A binder for this site on the bacterial CXXX repeat peptide modification system protein had to match several kinds of chemistry at once. A helix presented amides, charged groups and aromatic rings side by side, while a neighbouring loop and strand exposed backbone atoms that could otherwise hydrogen-bond with water. The binder was a nanobody of 126 residues. All structures and binding effects here were model predictions, and experiments might show something different.

Target sequence: MHSEKVGMVTQEEKNRVMSLHERILGLEELLVSYGRQANIQEEKDELYERLVTDIGATKLKLQNWWDDMYCKYHWKSLEGCNWHIDFQTNEIFLDKNTP

Starting nanobody: QVQLVESGGGLVQAGDSLRLSCAASGRLSSKASIGWFRQALGKEREFVAVIQLGDGKTYYTDSVKGRFTISRDNAKNTVYLQMNSLKPEDTAVYYCARRDLSINRPMNARSSYDYWGQGTQVTVSS

In silico complex, binder last:
């Protein structure tokens, strides 16, 4: 797989998407941890329902971030290809071909 | 499984308005989006507008901004495309499609959408 640099975002824009990624990782770790402790009761547990809802809402905010940045910067896209961001350089890459 | 059915197409004159409906037969996740694409004769299917079902956020292609409005009716599991100030260039088959959550893929790529309706013809005469 080869990645092509297609754009950059500002530091503030990168910080926002990075915080959303960190939030999802934290929420998913909590969900896995609670799943190990009480598998049968997780579906009925109010806390687990809040975790699942929060994960979904955060993922929607991630989709919004990418859509907003694409509308702002108009960087290259290809059908069936995904983007990624380098959090150190604020660079946006288009990932060509899925293995 | 979700099925999508478009309706409301027809023949109108330039400057007229038309409202398209996209009725979904099946459960739509609050993380899903419903978009409209159009395909003019001899051209590829192109993005028109999308609404995110979870938060109501919308995006439009530039050529329709200010003229088209996408909206939803939660009670009827239906999404609408209100098309005002229609032009001959808007003549196309209009398709609605479902975008499941697709982080880091563009909202205007056909590959971001996994279910498609059959299409409804809109013809705008000058």
């Amino acid at each position: 797989m080869h990645s092509e640099k297609v754009g950059m975002v500002t530091q503030e824009e990168k910080n926002r998407v990075m915080s959303l990624h960190e939030r999802i990782l934290g929420l998913e770790e909590l969900l896995v941890s609670y799943g190990r402790q009480a598998n049968i009761q997780e579906e009925k547990d109010e806390l687990y329902e809040r975790l699942v809802t929060d994960i979904g809402a955060t993922k929607l905010k991630l989709q919004n971030w990418w859509d907003d940045m694409y509308c702002k910067y108009h960087w290259k896209s290809l059908e069936g290809c995904n983007w990624h961001i380098d959090f150190q350089t604020n660079e946006i890459f288009l990932d060509k071909n899925t293995p | 499984q979700v099925q999508l059915v478009e309706s409301g197409g027809g023949l109108v004159q330039a400057g007229d308005s038309l409202r398209l409906s996209c009725a979904a037969s099946g459960r739509l996740s609050s993380k899903a989006s419903i978009g409209w694409f159009r395909q003019a004769l001899g051209k590829e299917r192109e993005f028109v507008a999308v609404i995110q079902l979870g938060d109501g956020k919308t995006y439009y292609t530039d050529s329709v901004k200010g003229r088209f409005t996408i909206s939803r009716d939660n009670a009827k599991n239906t999404v609408y495309l209100q098309m005002n100030s229609l032009k001959p260039e808007d003549t196309a088959v209009y398709y609605c499609a479902r975008r499941d959550l697709s982080i880091n893929r563009p909202m205007n790529a056909r590959s971001s959408y996994d279910y498609w309706g059959q299409g409804t013809q809109v013809t705008v005469s000058s």

Residues were numbered sequentially along each chain, without an antibody numbering scheme. At the start, the nanobody's CDR2 loop lay against the target helix around Asn64 and Asp68, while CDR3 reached from that helix to target Glu79 and Trp83.

The first step was K31Y+Q52R+G54S. In CDR1, Lys31 had rested on target Gly56. In CDR2, Gln52 had hydrogen-bonded to target Gln63 and Asn64, and Gly54 had grazed target Leu60. With these mutations, the predicted association with the target seemed to improve, and the variant became the running best. Arg52 lay against target Asn64 and formed a salt bridge with Asp68, Ser54 hydrogen-bonded to target Asn64, and Tyr31 found no lasting partner. The new polar contacts plausibly outweighed a few losses elsewhere, though no single mutation could be credited.

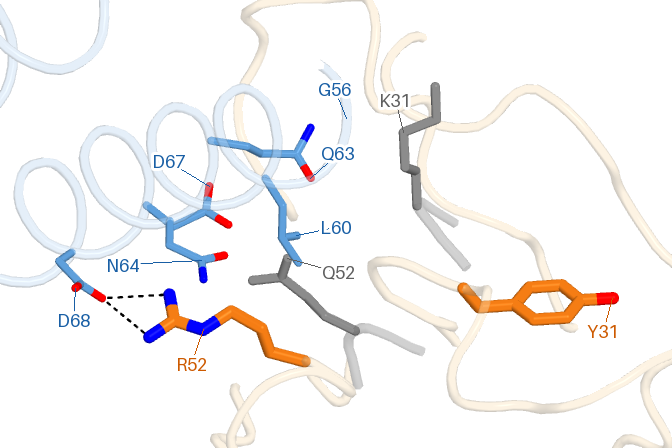
Q52R and K31Y with target Gly56, Asn64, Asp67 and Asp68, showing old side chains in gray, new ones in orange and target residues in blue. The close-ups each come from a single predicted structure, whose polar contacts are dashed; the text goes by what most predictions agree on, which may be fewer bonds.

M107R changed a CDR3 methionine that had nestled against Asp67, Tyr70 and Cys71 of the target helix. Benchmarked against the running best, the variant ranked far lower for predicted binding. Arg107 only brushed target Tyr70 and Cys71, and binder Asn108 lost its hydrogen bond to that tyrosine. Despite the acid nearby, this spot probably suited a nonpolar side chain better than a charged, strongly hydrated one.

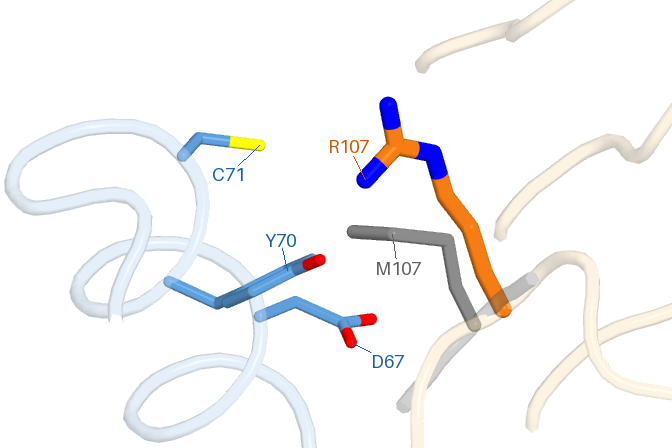
M107R beside target Asp67, Tyr70 and Cys71.

L101M+N108V altered two CDR3 residues. Leu101 had touched target Lys59, Leu60 and Gln63, and Asn108 had hydrogen-bonded to target Tyr70. As far as modelled binding went, the pair was neutral and was not kept. Met101 still reached target Lys59 and Leu60, while Val108 leaned on target Tyr70. Nonpolar contact with the ring may have made up for the missing hydrogen bond.

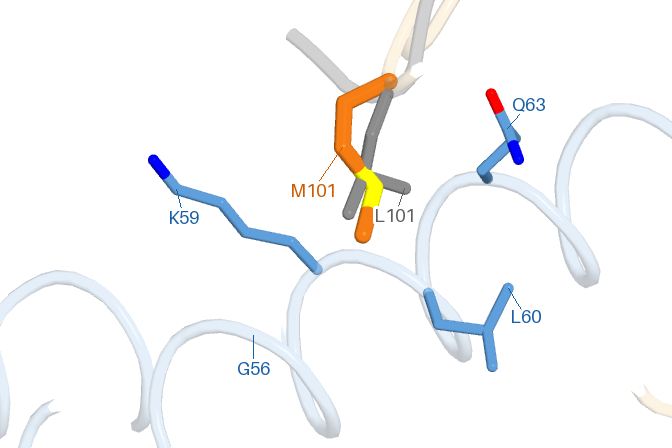
L101M with target Gly56, Lys59, Leu60 and Gln63.

M107L+A109T replaced the methionine lying on target Asp67, Tyr70 and Cys71, along with an alanine that scarcely reached target Glu79. Compared with the running best, it was predicted to preserve affinity, and it was set aside. Leu107 retained only target Asp67, whereas Thr109 settled against target Glu79. Either leucine was an adequate nonpolar substitute, or a loss at one position offset a gain at the other.

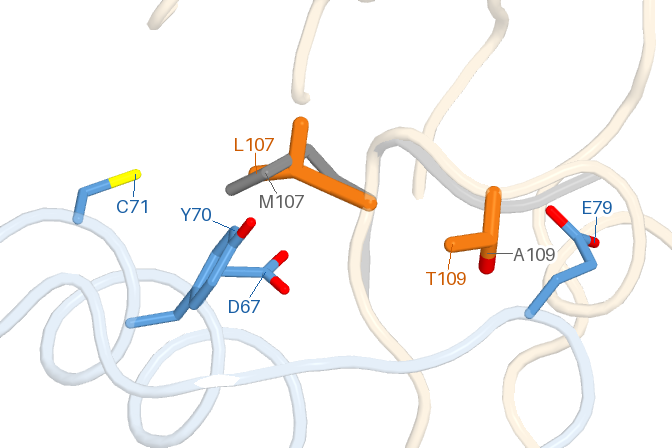
M107L and A109T with target Asp67, Tyr70, Cys71 and Glu79.

Next came K57H+N104M. Lys57 in CDR2 had formed a salt bridge with target Asp68, and Asn104 in CDR3 had touched target Trp66 and hydrogen-bonded to the backbone of Trp83. The variant was expected to lose a great deal of affinity. His57 merely skimmed target Cys71. Met104 stayed on target Trp66 and bonded backbone to backbone with Trp83, but it had no side-chain amide to offer. Losing the charge pair, the amide or both could have caused the drop.

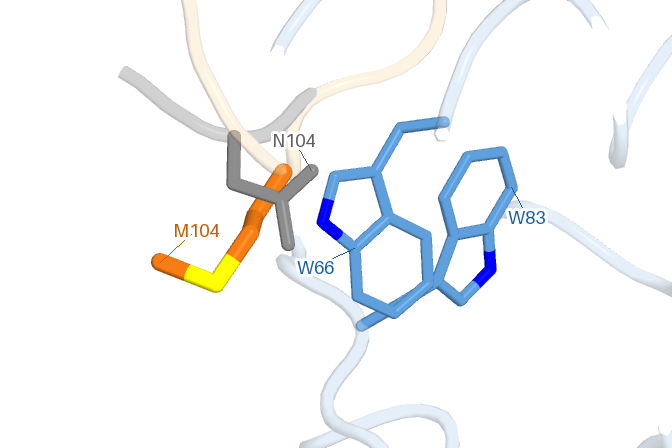
N104M beside target Trp66 and Trp83.

L101E+A109T put an acid in place of the leucine on target Lys59, Leu60 and Gln63, and again enlarged the alanine near target Glu79. The predictions made this a likely improvement, and it became the running best. Glu101 hardly contacted target Gln63, and Thr109 rested on target Glu79. The leucine's packing was apparently dispensable. Glutamate might have suited the nearby positive charge of target Lys59, but no salt bridge appeared, and neither mutation was tested alone.

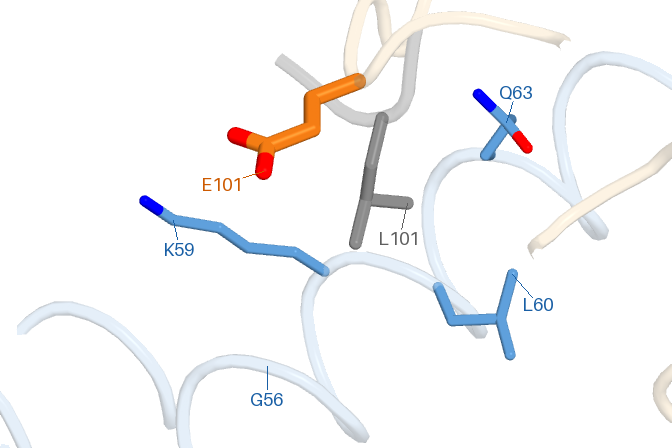
L101E with target Gly56, Lys59, Leu60 and Gln63.

K57H+D100T+I103D changed the lysine paired with target Asp68, an aspartate whose backbone bonded to target Gln63, and an isoleucine lying on target Lys59 and Leu62. With these mutations, the modelled association seemed to deteriorate. Thr100 kept the backbone bond, but His57 lost the salt bridge and Asp103 gave up the isoleucine's packing. Binder Ser102 also lost its bond to target Gln63. A carboxylate was probably ill suited to that hydrocarbon surface, although any of the three mutations could have contributed.

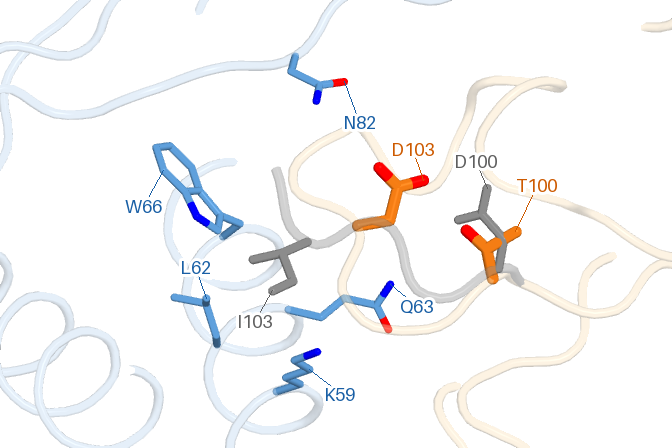
I103D and D100T with target Lys59, Leu62, Gln63 and Asn82.

In R52L+T109G, the outgoing arginine had engaged target Asn64 and Asp68, and the threonine had touched target Glu79. Set against the running best, the variant ranked far lower for computed binding. It could not be placed reliably on the target, so its contacts were unknown. Leucine could not have kept the salt bridge, and glycine may have loosened CDR3.

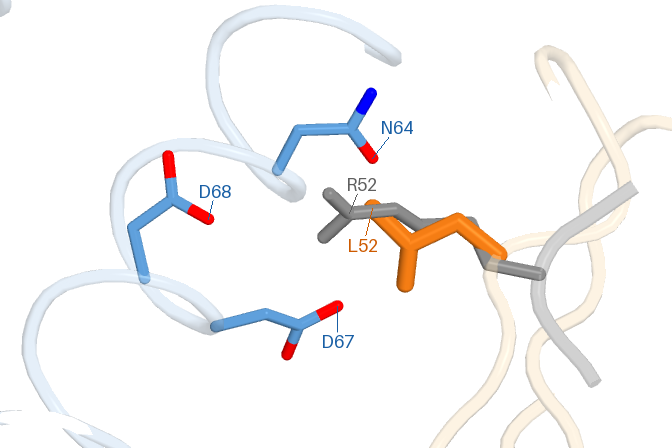
R52L near target Asn64, Asp67 and Asp68.

R52H changed only that arginine, with its contact to target Asn64 and its bridge to Asp68. For predicted binding, the mutation was detrimental. His52 hydrogen-bonded to target Asn64 and Asp67, and binder Asp55 and Tyr59 gained hydrogen bonds too. These additions apparently did not replace the salt bridge, suggesting that this acidic stretch of helix preferred a long, positive side chain to a mostly neutral ring.

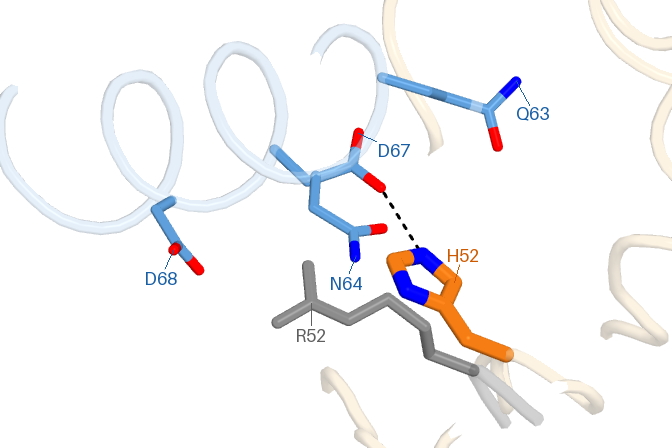
R52H with target Gln63, Asn64, Asp67 and Asp68.

The following step was R99S+N104I. Arg99 had touched target Gln63 and formed a salt bridge with Asp67, while Asn104 had sat among target Trp66, Asn82 and Trp83, bonding to the Trp83 backbone. Relative to the running best, the pair was predicted to reduce affinity sharply. No dependable binding arrangement emerged. Serine lacked the charge and isoleucine the amide, so either loss might have been responsible.

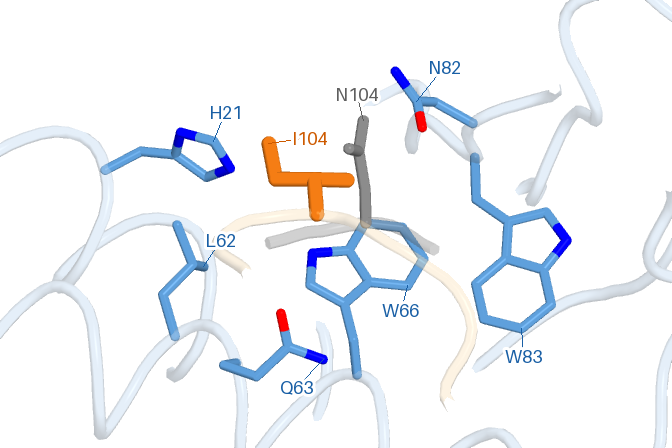
N104I among target Leu62, Trp66, Asn82 and Trp83.

N104L+P106L replaced the same asparagine at the target strand and a proline that had fitted against target Tyr70, Ser77 and Trp83. The variant was expected to lose much of its affinity, and its position on the target was uncertain. Leucine resembled asparagine in size but could not make its side-chain hydrogen bonds, and removing proline may have relaxed a useful bend in the loop.

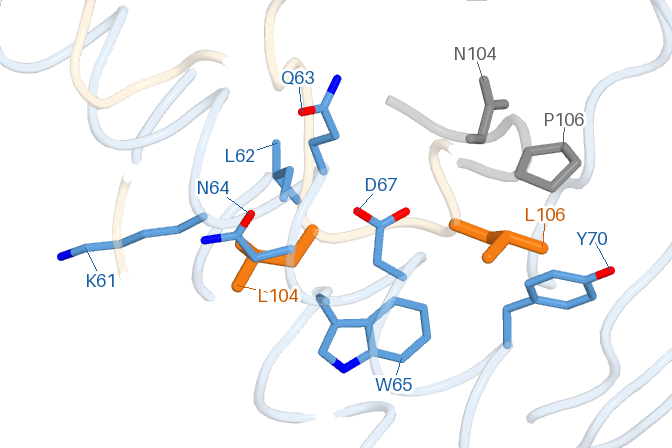
P106L and N104L laid onto the earlier design's pose, with target Gln63, Trp65, Asp67 and Tyr70.

N104V+S111K combined another change to that asparagine with one to Ser111, which had hydrogen-bonded to target Glu79 and the backbone of Gly80. By prediction, this was likely a major setback. The model gave no trustworthy complex. A lysine near a glutamate might look attractive, but both mutations removed short polar groups that probably fitted closely against the target backbone.

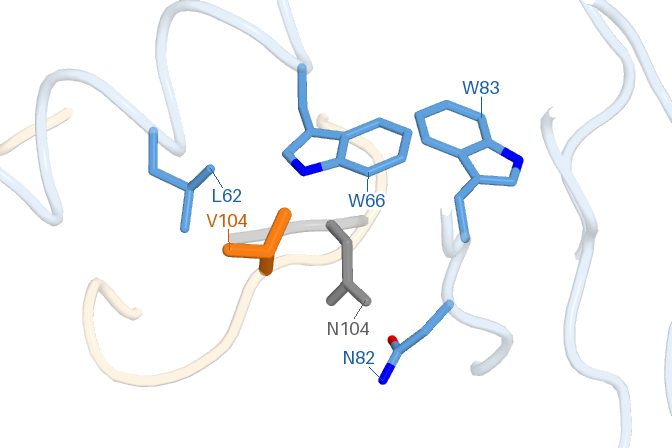
N104V with target Leu62, Trp66, Asn82 and Trp83.

R110S shortened a CDR3 arginine that had lain along target Glu79 and bonded to it through its own backbone. With R110S, the computed association seemed to deteriorate severely. Ser110 kept the backbone bond and added a side-chain hydrogen bond to the same glutamate, while binder Asp100 lost its bond to target Gln63. Arginine's length and positive charge near the acid plausibly mattered more than the contacts gained here and elsewhere.

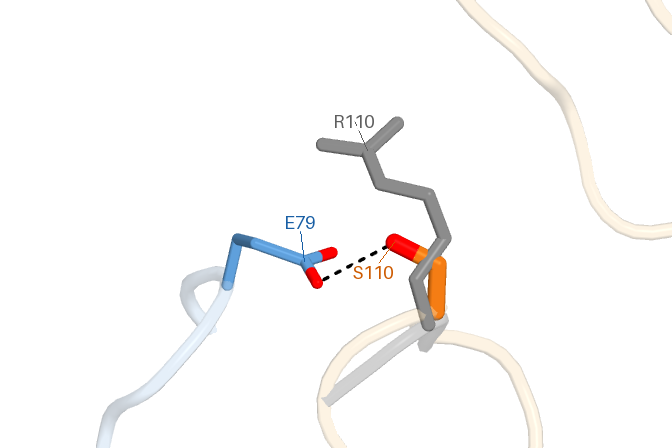
R110S beside target Glu79.

R52L+S102R+R110K altered the arginine bridging to target Asp68, a serine whose backbone bonded to target Gln63, and the arginine on target Glu79. As far as predicted binding went, the combination was highly detrimental. The modelled complex was too uncertain to yield contacts. The result fitted a need for positive charge at binder position 52, but crowding by Arg102 was also possible, and the effect of Lys110 could not be separated.

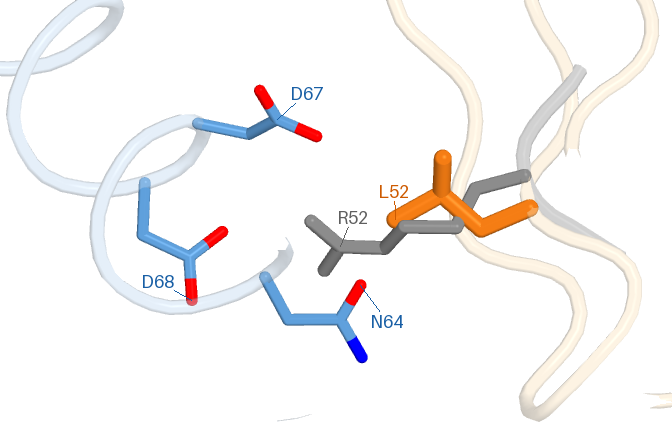
R52L with target Asn64, Asp67 and Asp68.

D100L replaced an aspartate that had bonded to target Gln63 only through its backbone. Compared with the running best, it was predicted to reduce affinity greatly. Leu100 kept that bond, although binder Asn104 no longer packed against target Trp83. The local contacts did not explain so large a loss. The same packing had vanished in the variant containing D100T, hinting that aspartate helped to shape CDR3.

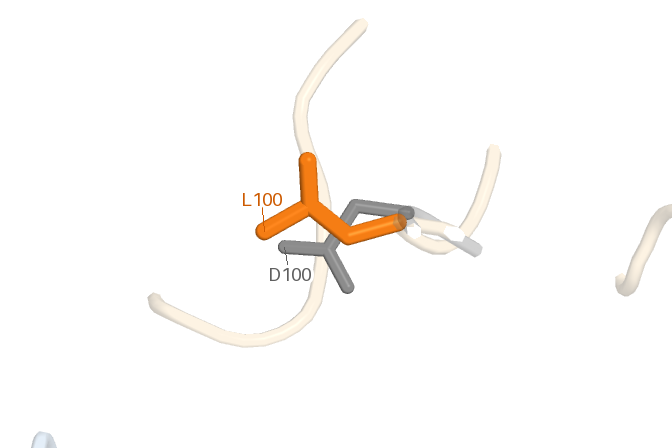
D100L, with no target residue close enough to be drawn.

N108D exchanged an amide resting on target Tyr70 for a carboxylate of nearly the same shape. The variant was expected to gain affinity and became the running best. Asp108 both touched and hydrogen-bonded to target Tyr70, and binder Tyr59 gained a hydrogen bond to target Asp68. Asparagine had bonded to Tyr70 in earlier models, but a charged acceptor probably held the target's hydroxyl more firmly.

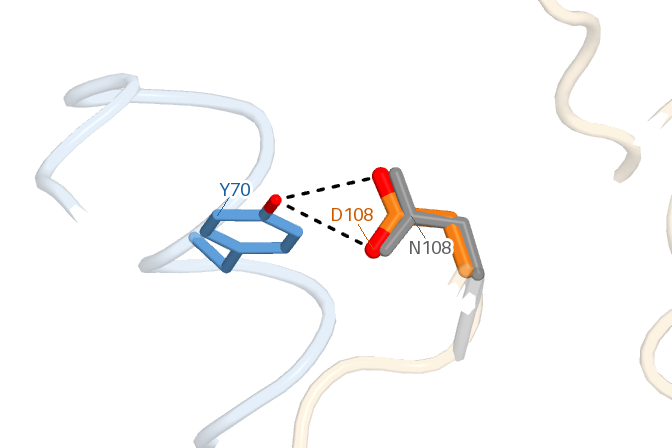
N108D beside target Tyr70.

P106M replaced only the proline seated against target Tyr70, Ser77 and Trp83. In the model this was likely a large setback, and no reliable placement was found. Methionine was also nonpolar, so the loss suggested that proline's compact ring and restricted backbone mattered, in keeping with the earlier variant carrying leucine there.

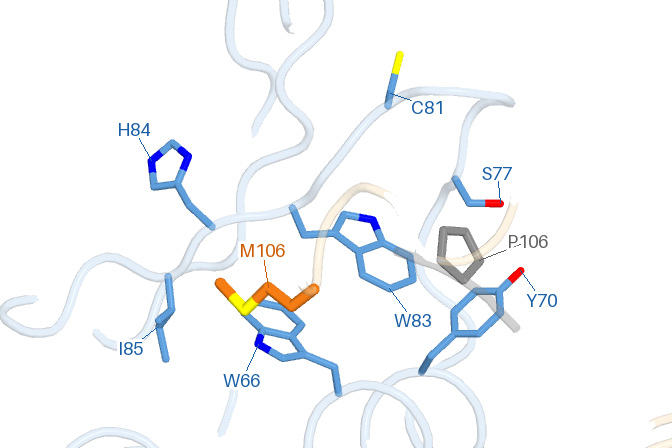
P106M laid onto the earlier design's pose, with target Trp66, Tyr70, Ser77 and Trp83.

R99Y+I103Y+P106R changed the arginine paired with target Asp67, the isoleucine on target Lys59 and Leu62, and the proline against target Tyr70, Ser77 and Trp83. Benchmarked against the running best, it ranked far lower for predicted binding. Its contacts could not be assigned with confidence. A missing salt bridge, added bulk and a less constrained loop were all plausible causes.

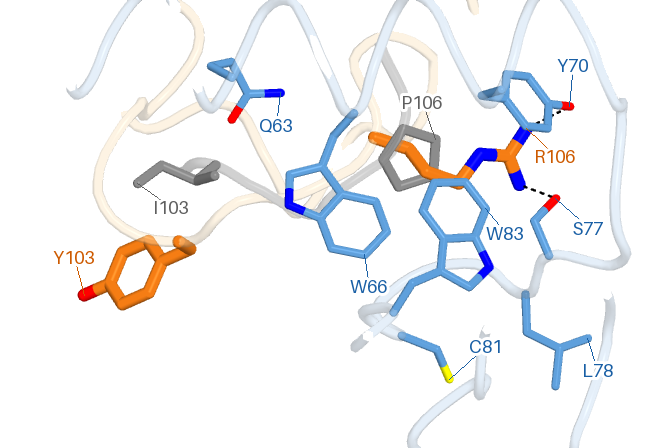
P106R and I103Y with target Gln63, Trp66, Tyr70, Ser77 and Trp83.

The best design overall carried K31Y+Q52R+G54S+L101E+N108D+A109T. It was predicted to bind far better than the starting nanobody, and its interface was modelled with confidence.

Final nanobody: QVQLVESGGGLVQAGDSLRLSCAASGRLSSYASIGWFRQALGKEREFVAVIRLSDGKTYYTDSVKGRFTISRDNAKNTVYLQMNSLKPEDTAVYYCARRDESINRPMDTRSSYDYWGQGTQVTVSS

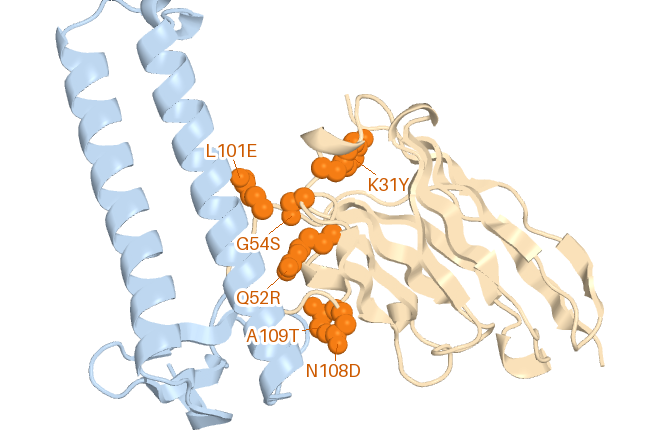
The whole final complex, with the target in pale blue, the binder in pale orange and the side chains that differ from the start as orange spheres.

Along the target helix, the predictions favored positive side chains facing the acids, with binder Arg52 and Lys57 at target Asp68 and binder Arg99 at target Asp67. They also favored nonpolar side chains at binder positions 103 and 107, and an aspartate at 108 to accept a hydrogen bond from target Tyr70. Around target Trp83, the preferred binder residues were a small amide, Asn104, and a rigid ring, Pro106. At target Glu79, they were a long cation, Arg110, and a small hydroxyl, Ser111. Single mutations gave the clearest evidence, at binder positions 52, 100, 106, 107, 108 and 110, while the other preferences rested on combined changes.

The predictions argued against removing those positive charges, putting arginine at binder position 107, making 104 hydrophobic or enlarging 106. They also favored keeping binder Asp100, whose side chain may have supported the loop indirectly. Extra hydrogen bonds did not by themselves signal better predicted binding when charge pairing or close fit was given up to obtain them.